# Designing a minibinder against a Mesorhizobium chagasin-domain protein

The starting design is an 82-residue minibinder that rests a short strand and two helices against its target, a proteinase inhibitor I42 chagasin domain-containing protein from an unclassified Mesorhizobium. All structures and binding effects here are computed, not measured.

Target sequence: MANPSSAQAPTATDSEFLVSVTEADGATHVRPSNIVPLIPDSACFEWRVRLAQGDRLVSVTEVFALPAEPRQWGGIDGNEYSLSKLSGDRRVSETTMFYKPQDGWISHGWCMAEGDPIGPYSIKVLVGDRLVHKFDFSVENAPASSKR

Starting design: GIPFGGKGGEAALLRFKLQNELNRLVMKMMKMSKEELEALKAEFEKLANEIPDDTKDELEKIYKKFYKIVVEVTDEFIEEFN

Modelled complex:
């Protein structure tokens, strides 16, 4: 069990990675998964981490790595409040956010966009300067059956 | 990709917008006096109290939760002066 009173060791007690797909009729289906279909604007994912040390405000850094440069990084260009920085090859974003945990949970998510690469993705979650969890997932071409 | 964009609906877009607003507010709180923080807290307490605890409106639930979070975060900054 994590030690929630330790000032030296922010730790995760639980984690989830949720993939959502919104169908043409507007219905959204959410499930735990490590595979995200490349369905622009309709397929999204959300990582969730539960922190041991309670609900005081934390500084969270998301290090989000793609297998290739996407066509665009939505929500980062011109967005000072997210504090995002991109690697030189534009494959990795590093975003610092302030979170007030809710029952220990913090979370963030993205939706797929046209021009996002197929392949292995990762998200590292740091609280302060400590890595608390890493999510590995794949983006794959959409199933043929997604049409109606 | 796009943070919480796409077909996630009005509620998902609002949550994204409010998380971004919280980030902006925290940056401002770092530069506020205790008196300014107390005024901000009172403002957001009033906004939260204008929405009933038992509202059935999904958007109102999201706003009320956001206002309460701002109050709690502001209290954390005020405590640093004590």

At the binder's N-terminus, Gly1 and Ile2 form backbone hydrogen bonds with target Gly74 and Cys111. Helix 1 lies across target Met97, Phe98 and Tyr99, while helix 3 meets target Arg56, Leu57 and Lys100. Each variant makes substitutions in the incumbent, the best binder so far, and is compared with it.

## Tryptophan in place of Gln19, tyrosine in place of Arg24

Q: What do two aromatic side chains do on helix 1?

A: Predicted binding stays about level. Trp19 keeps target Tyr99 and trades a hydrogen bond to the Phe98 backbone for packing against Met97 and His108, while Tyr24 loses target Tyr81. The binder also shifts, so gains and losses may cancel.

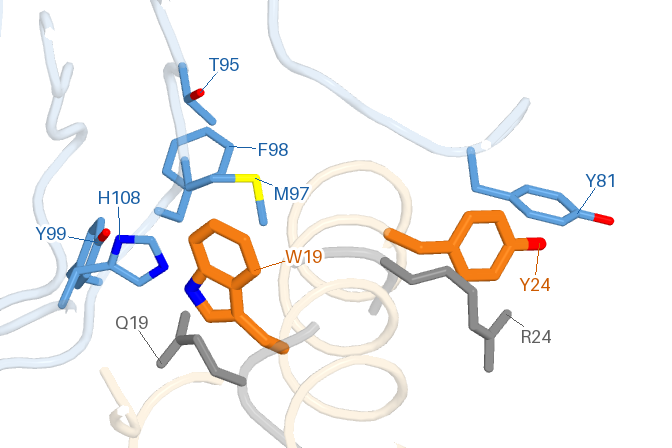
Tryptophan in place of Gln19 and tyrosine in place of Arg24 near target Tyr81, Met97 and Tyr99, with old side chains gray, new ones orange and target residues blue. Here and below, any dashes link polar atoms that lie close in one sampled model; the description keeps to bonds found in a majority of the models.

## Glutamine in place of Glu76

Q: Can a neutral amide stand in for this acid on helix 3?

A: The substitution is predicted to impair binding. Glutamine keeps the contact with target Arg56 and the hydrogen bond to the Leu57 backbone, but loses the Lys100 salt bridge and the packing against Leu57. Binder Glu72 now pairs with Lys100, apparently without making up the difference.

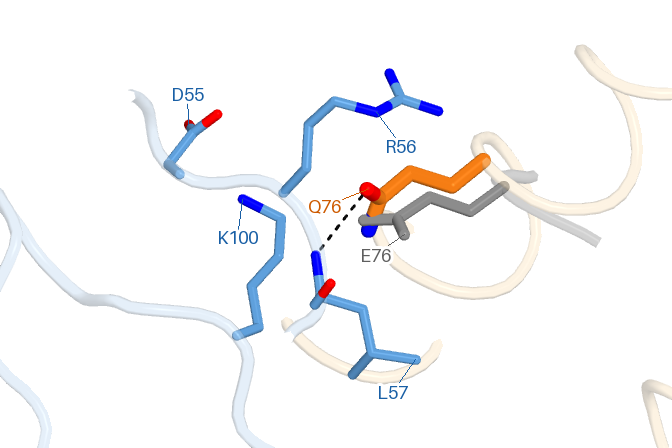
Glutamine in place of Glu76, with target Arg56, Leu57 and Lys100.

## Isoleucine in place of Arg24, glutamine in place of Glu72

Q: What if helices 1 and 3 each give up a charge?

A: Little changes in predicted binding. Ile24 lets go of target Tyr81, and binder Gln72 lies against target Lys100 as the glutamate does. Neither charge seems essential.

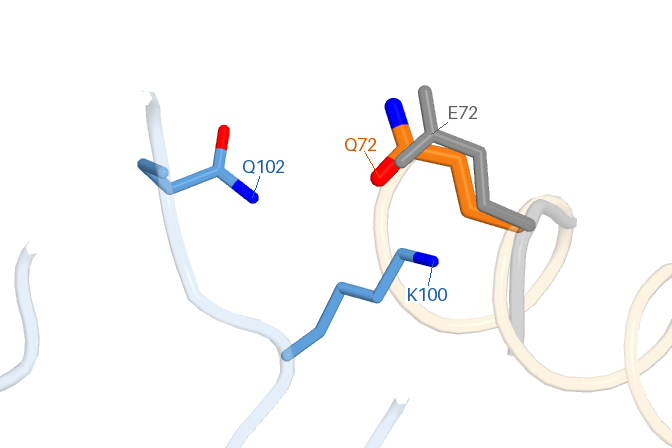
Glutamine in place of Glu72, with target Lys100 and Gln102.

## Aspartate in place of Glu76

Q: How does a shorter acid fare here?

A: It is predicted to impair binding severely. Aspartate still pairs with target Lys100, but loses the Leu57 backbone hydrogen bond and the packing against Arg56 and Leu57. Binder Glu79 also loses its salt bridge to Arg56. Glutamate's extra methylene probably lets it reach several partners at once.

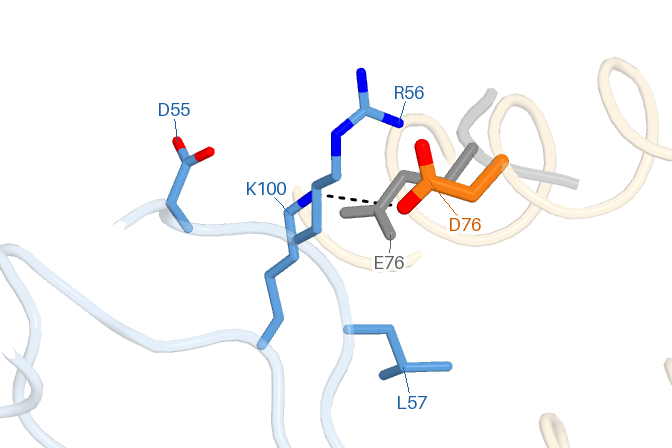
Aspartate in place of Glu76, with target Arg56, Leu57 and Lys100.

## Alanine in place of Glu76

Q: What about a small residue that favors helices?

A: Alanine is predicted to impair binding greatly, and the binder can no longer be placed reliably. A methyl group can supply neither glutamate's salt bridge to target Lys100 nor its hydrogen bond to Leu57, which likely explains the drop.

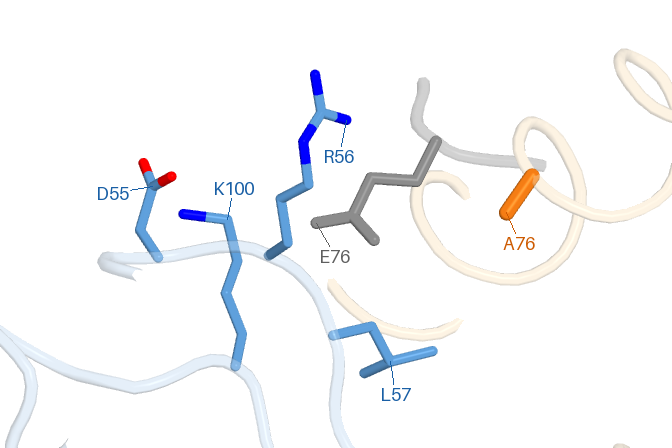
Alanine in place of Glu76, with target Arg56, Leu57 and Lys100.

## Tryptophan in place of Phe4

Q: Does a larger ring on the strand make a difference?

A: Binding is predicted to stay much the same. Phenylalanine only grazes target Gly109, Trp110 and Cys111, whereas tryptophan settles against Gly109. Elsewhere, binder Phe77 loses target Leu57, perhaps offsetting that gain.

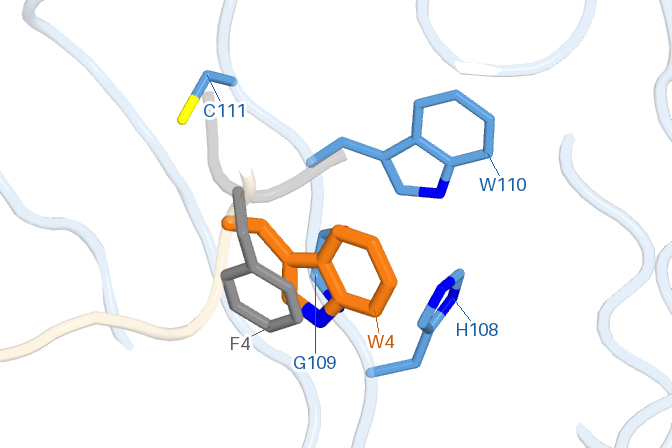
Tryptophan in place of Phe4, with target Gly109, Trp110 and Cys111.

## Arginine in place of Asn23, tyrosine in place of Ile69

Q: How do helices 1 and 3 take bulkier residues?

A: Together these are predicted to impair binding sharply. In the incumbent, Asn23 touches target Met97 and hydrogen-bonds to the Phe98 backbone, while Ile69 rests on target Lys100. The variant has no dependable bound arrangement. Crowding is plausible, but neither substitution can be singled out.

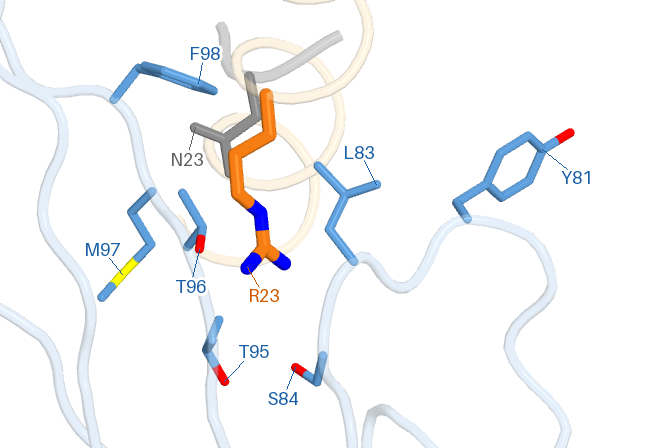
Arginine in place of Asn23, with target Leu83, Met97 and Phe98.

## Serine in place of Phe4, lysine in place of Gly5

Q: What happens when the strand and the adjoining loop become more polar?

A: The predicted effect is negligible. Both positions give up glancing contacts around target Cys111 for target Asp41, which Ser4 hydrogen-bonds to and Lys5 brushes. The binder shifts, and its Pro3 leaves target Gly75 and Trp110, so the new bond comes with losses.

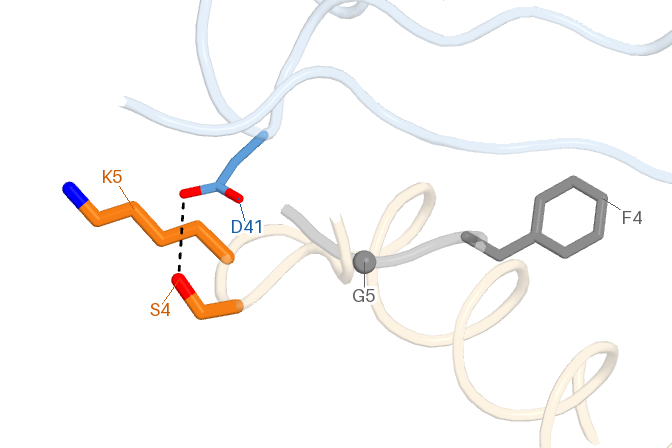
Serine in place of Phe4 and lysine in place of Gly5 near target Asp41, with the old binder overlaid on the new pose.

## Threonine in place of Ile69

Q: Does a smaller, polar side chain suit this spot on helix 3?

A: Predicted binding holds steady. Threonine, beta-branched like isoleucine, keeps the packing against target Lys100. Binder Phe4 picks up target Cys44 and Glu46, with no evident net benefit.

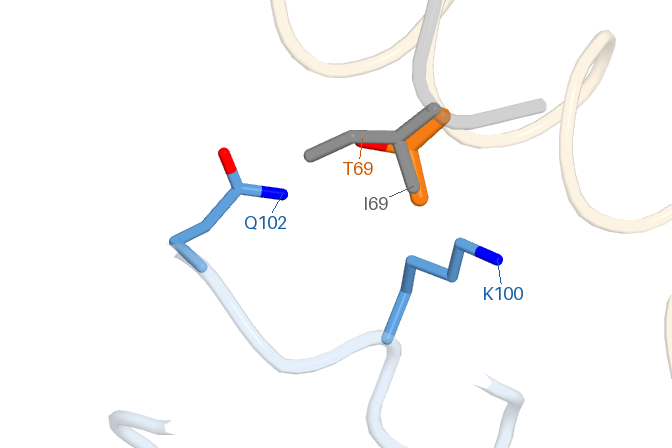
Threonine in place of Ile69, with target Lys100 and Gln102.

## Leucine in place of Phe4, asparagine in place of Lys7

Q: What if the strand loses its aromatic ring and the loop a charge?

A: The pair is predicted to leave binding about unchanged. In a shifted pose, Leu4 meets target Glu46 instead of the Gly109 region, and position 7 swaps a faint contact with target Asp41 for faint ones with Gly26 and Thr28. Binder Pro3 loses target Gly75 and Trp110, possibly balancing the gain.

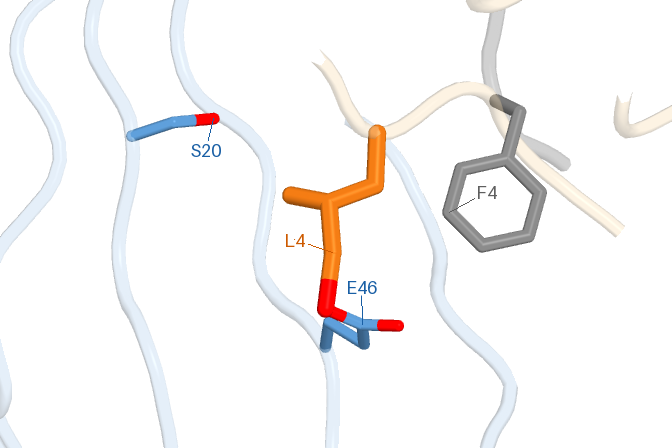
Leucine in place of Phe4 near target Ser20 and Glu46, with the old binder overlaid on the new pose.

## Lysine in place of both Pro3 and Glu76

Q: How does positive charge fare on the strand and helix 3?

A: This variant is predicted to impair binding heavily, and its placement is uncertain. It removes the proline that lies against target Gly74, Gly75 and Trp110, and reverses a charge beside target Arg56 and Lys100. Repulsion there is a likely contributor, while the proline's share is unknown.

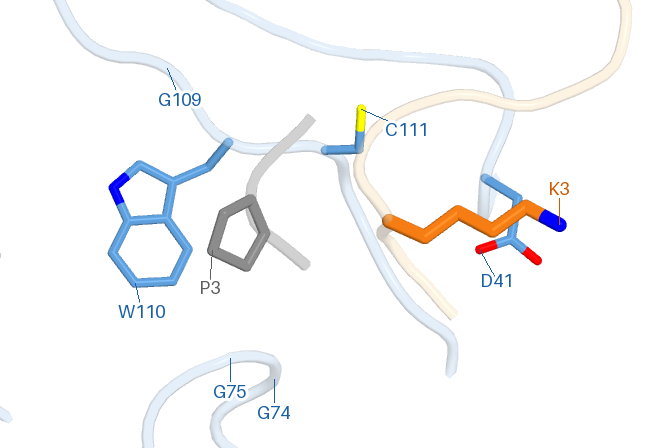
Lysine in place of Pro3, overlaid on the earlier pose, with target Gly74, Gly75 and Trp110.

## Aspartate in place of Gly1, methionine in place of Glu76

Q: What comes of an acid at the N-terminus and a long nonpolar residue on helix 3?

A: Predicted binding is badly impaired, and no trustworthy pose emerges. Methionine cannot reproduce glutamate's polar bonds to target Leu57 and Lys100. That may be explanation enough, though Asp1 could also disturb the backbone bond to target Gly74.

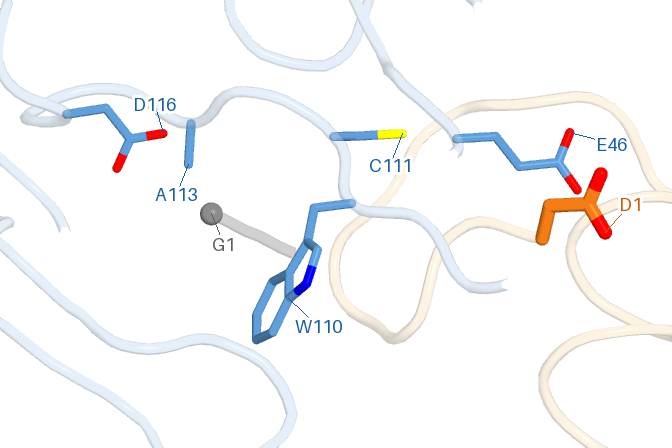
Aspartate in place of Gly1, overlaid on the earlier pose, with target Trp110, Cys111 and Asp116.

## Tryptophan in place of Ile2

Q: What does a large aromatic residue do early in the strand?

A: It makes no clear difference to predicted binding. Trp2 exchanges the backbone pairing with target Cys111 for a hydrogen bond to Gly74 and packing against Gly74, Gly75 and Trp110. Binder Pro3 loses the latter two, so tryptophan seems mostly to take over its neighbor's surface.

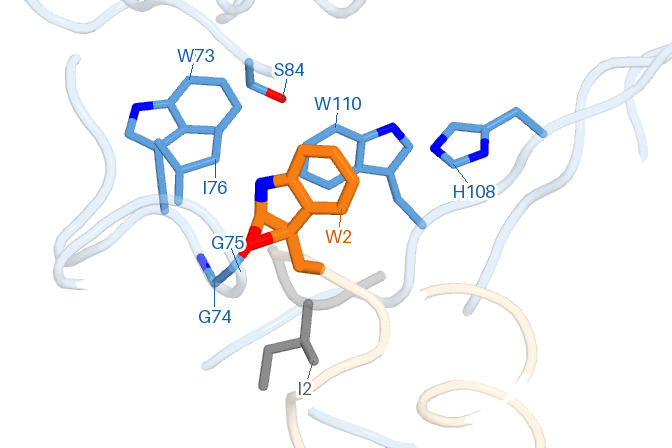
Tryptophan in place of Ile2, with target Gly74, Gly75 and Trp110.

## Tyrosine in place of Phe4

Q: Does adding a hydroxyl to the strand's aromatic ring matter?

A: Tyrosine is predicted to improve binding. Like phenylalanine, it only skims target Gly109 and Trp110, so the contacts do not explain the gain. This variant replaces the starting design as the incumbent, and Tyr4 is carried forward.

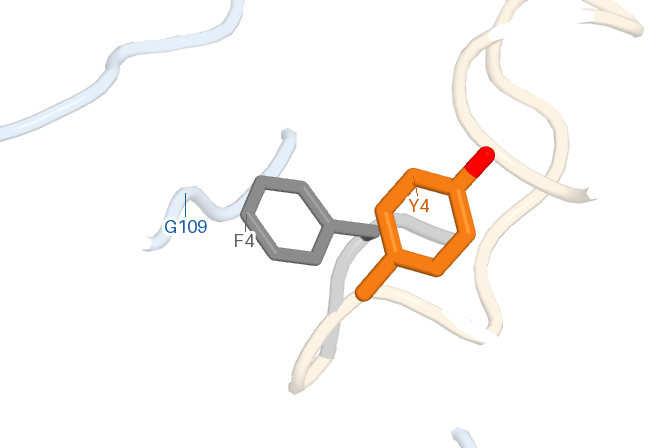
Tyrosine in place of Phe4 near target Gly109, with the old binder overlaid on the new pose.

## Methionine in place of Gly1, threonine in place of Asn23

Q: What follows from a nonpolar side chain at the N-terminus and a beta-branched one on helix 1?

A: The combination is predicted to improve binding. The incumbent's Gly1 offers only a backbone hydrogen bond to target Asp116. Met1 keeps it, adds backbone bonds to target Gln72 and Gly74, and nestles among Phe45, Phe64, Leu66, Trp73, Trp110 and Met112, a hydrophobic pocket suited to its flexible side chain.

Thr23 retains asparagine's contact with target Met97 and its hydrogen bond to the Phe98 backbone, and adds packing against Leu83 and Phe98. Either substitution or both may account for the gain, and both pass into the new incumbent.

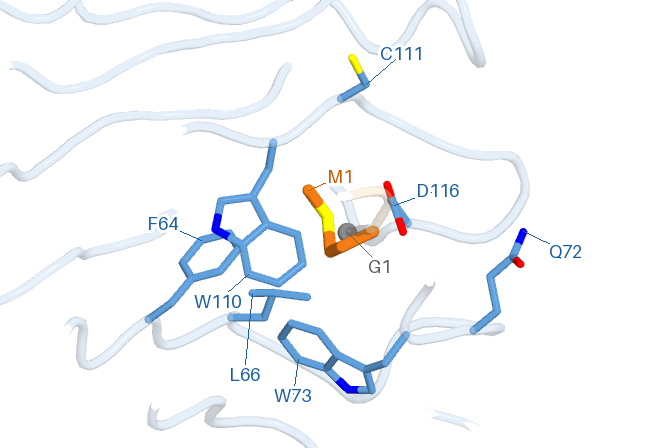
Methionine in place of Gly1, with target Phe64, Leu66, Trp73, Trp110 and Asp116.

## Leucine in place of Ile69

Q: Are these two isomers interchangeable on helix 3?

A: Leucine is predicted to impair binding. It still rests on target Lys100, but binder Lys65 loses target Gln102. Since threonine is tolerated in the starting design, beta-branching may matter here.

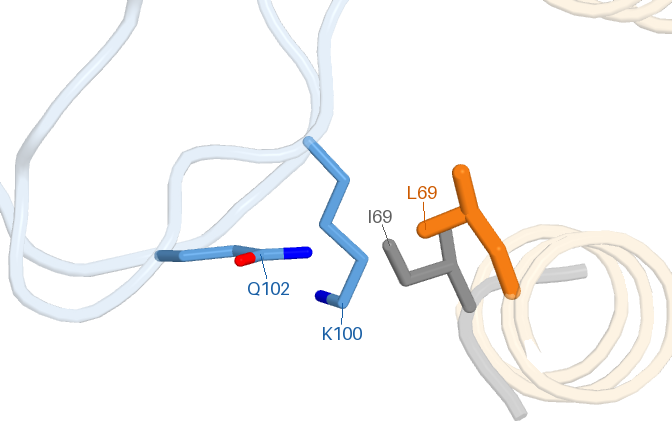
Leucine in place of Ile69, with target Lys100 and Gln102.

## Methionine in place of Gly8, glutamate in place of Arg15

Q: What if the loop gains a side chain and a charge on helix 1 is reversed?

A: These substitutions are predicted to impair binding. Neither original residue has a lasting target contact, nor does Glu15. Met8 reaches target Cys44, but binder Tyr4 loses Cys44, Phe45 and Gly109. Methionine may be displacing the tyrosine, at a cost that new helix 1 contacts do not repay, though the charge reversal could also contribute.

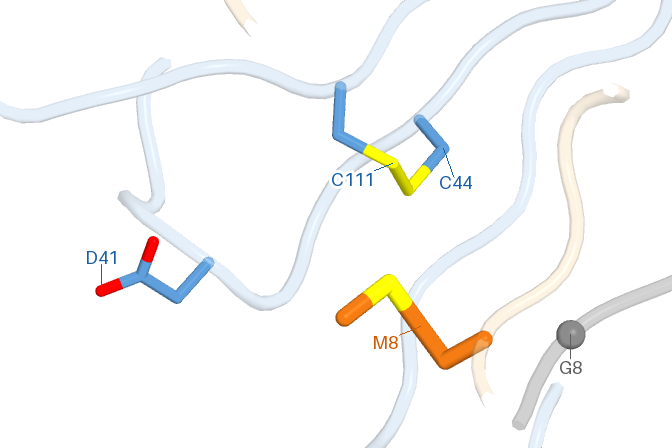
Methionine in place of Gly8, with target Asp41, Cys44 and Cys111.

## Aspartate in place of Gly6, glutamine in place of Glu76

Q: How does the binder fare with one more acid in the loop and one fewer on helix 3?

A: The exchange is predicted to impair binding strongly. Asp6 loses glycine's light touch on target Glu46. Gln76 keeps the hydrogen bond to target Leu57, but gives up packing against it and salt bridges to both Arg56 and Lys100. The drop exceeds that for glutamine alone, which could reflect Asp6 or the different incumbent.

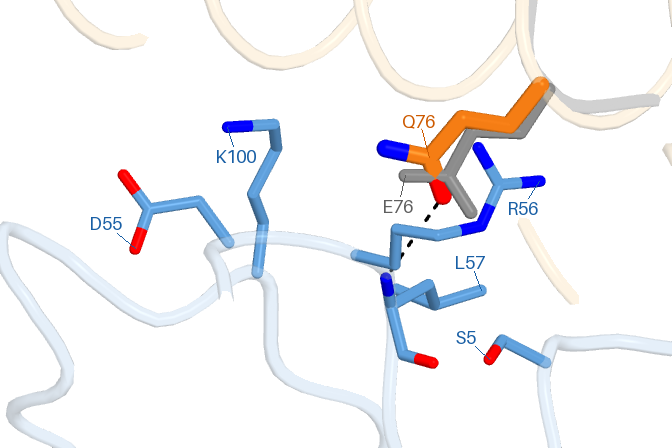
Glutamine in place of Glu76, with target Arg56, Leu57 and Lys100.

## Tyrosine in place of Phe66

Q: What does a hydroxyl do on this helix 3 ring?

A: Predicted binding is essentially unchanged, and the incumbent stays. Neither ring makes sustained contact with the target, which fits the outcome, although binder Tyr4 loses target Phe45.

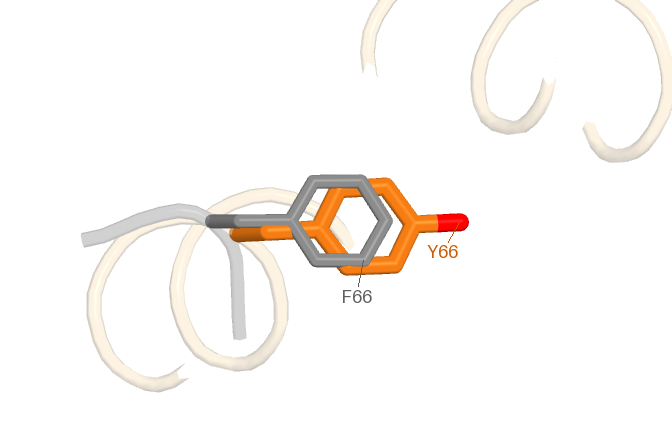
Tyrosine in place of Phe66, with no target residue near enough to draw.

## What the target wants from a binder

The best design carries methionine in place of Gly1, tyrosine in place of Phe4 and threonine in place of Asn23. It is predicted to bind far better than the start, and its interface is modelled with confidence.

Final design: MIPYGGKGGEAALLRFKLQNELTRLVMKMMKMSKEELEALKAEFEKLANEIPDDTKDELEKIYKKFYKIVVEVTDEFIEEFN

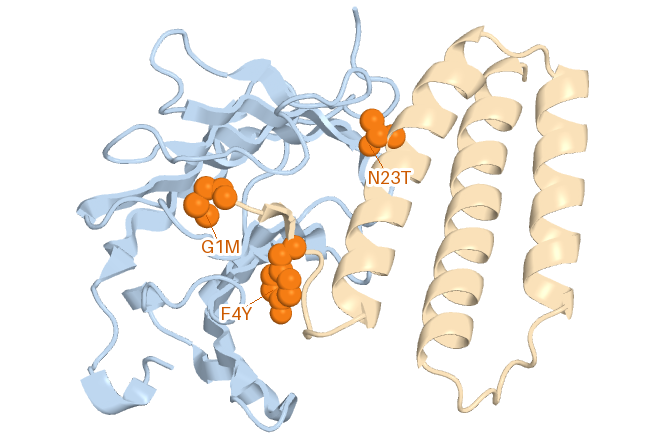
The final complex, with the target pale blue, the binder pale orange and the side chains that differ from the start as orange spheres.

At the N-terminus, the predictions favor methionine at position 1 in the target's hydrophobic pocket, followed by a strand that pairs with the backbone of target Gly109 and Cys111. Position 4 tolerates several residues but does best with tyrosine, which in the final design lies against target Cys44, Phe45 and Gly109 through Cys111.

On helix 1, they favor a compact hydrogen-bonding residue at position 23, with Val26 and Met30 providing nonpolar cover for target Phe98. Thr23 and Met1 are supported only as a pair. On helix 3, a beta-branched residue appears to suit position 69. The clearest preference is for glutamate at position 76, whose charge and length let it join target Arg56, Lys100 and the Leu57 backbone.

The predictions argue against shortening, neutralizing or reversing that acid, and against enlarging positions 23 and 69 together. They also give little reason to add a large side chain whose contacts come at another residue's expense.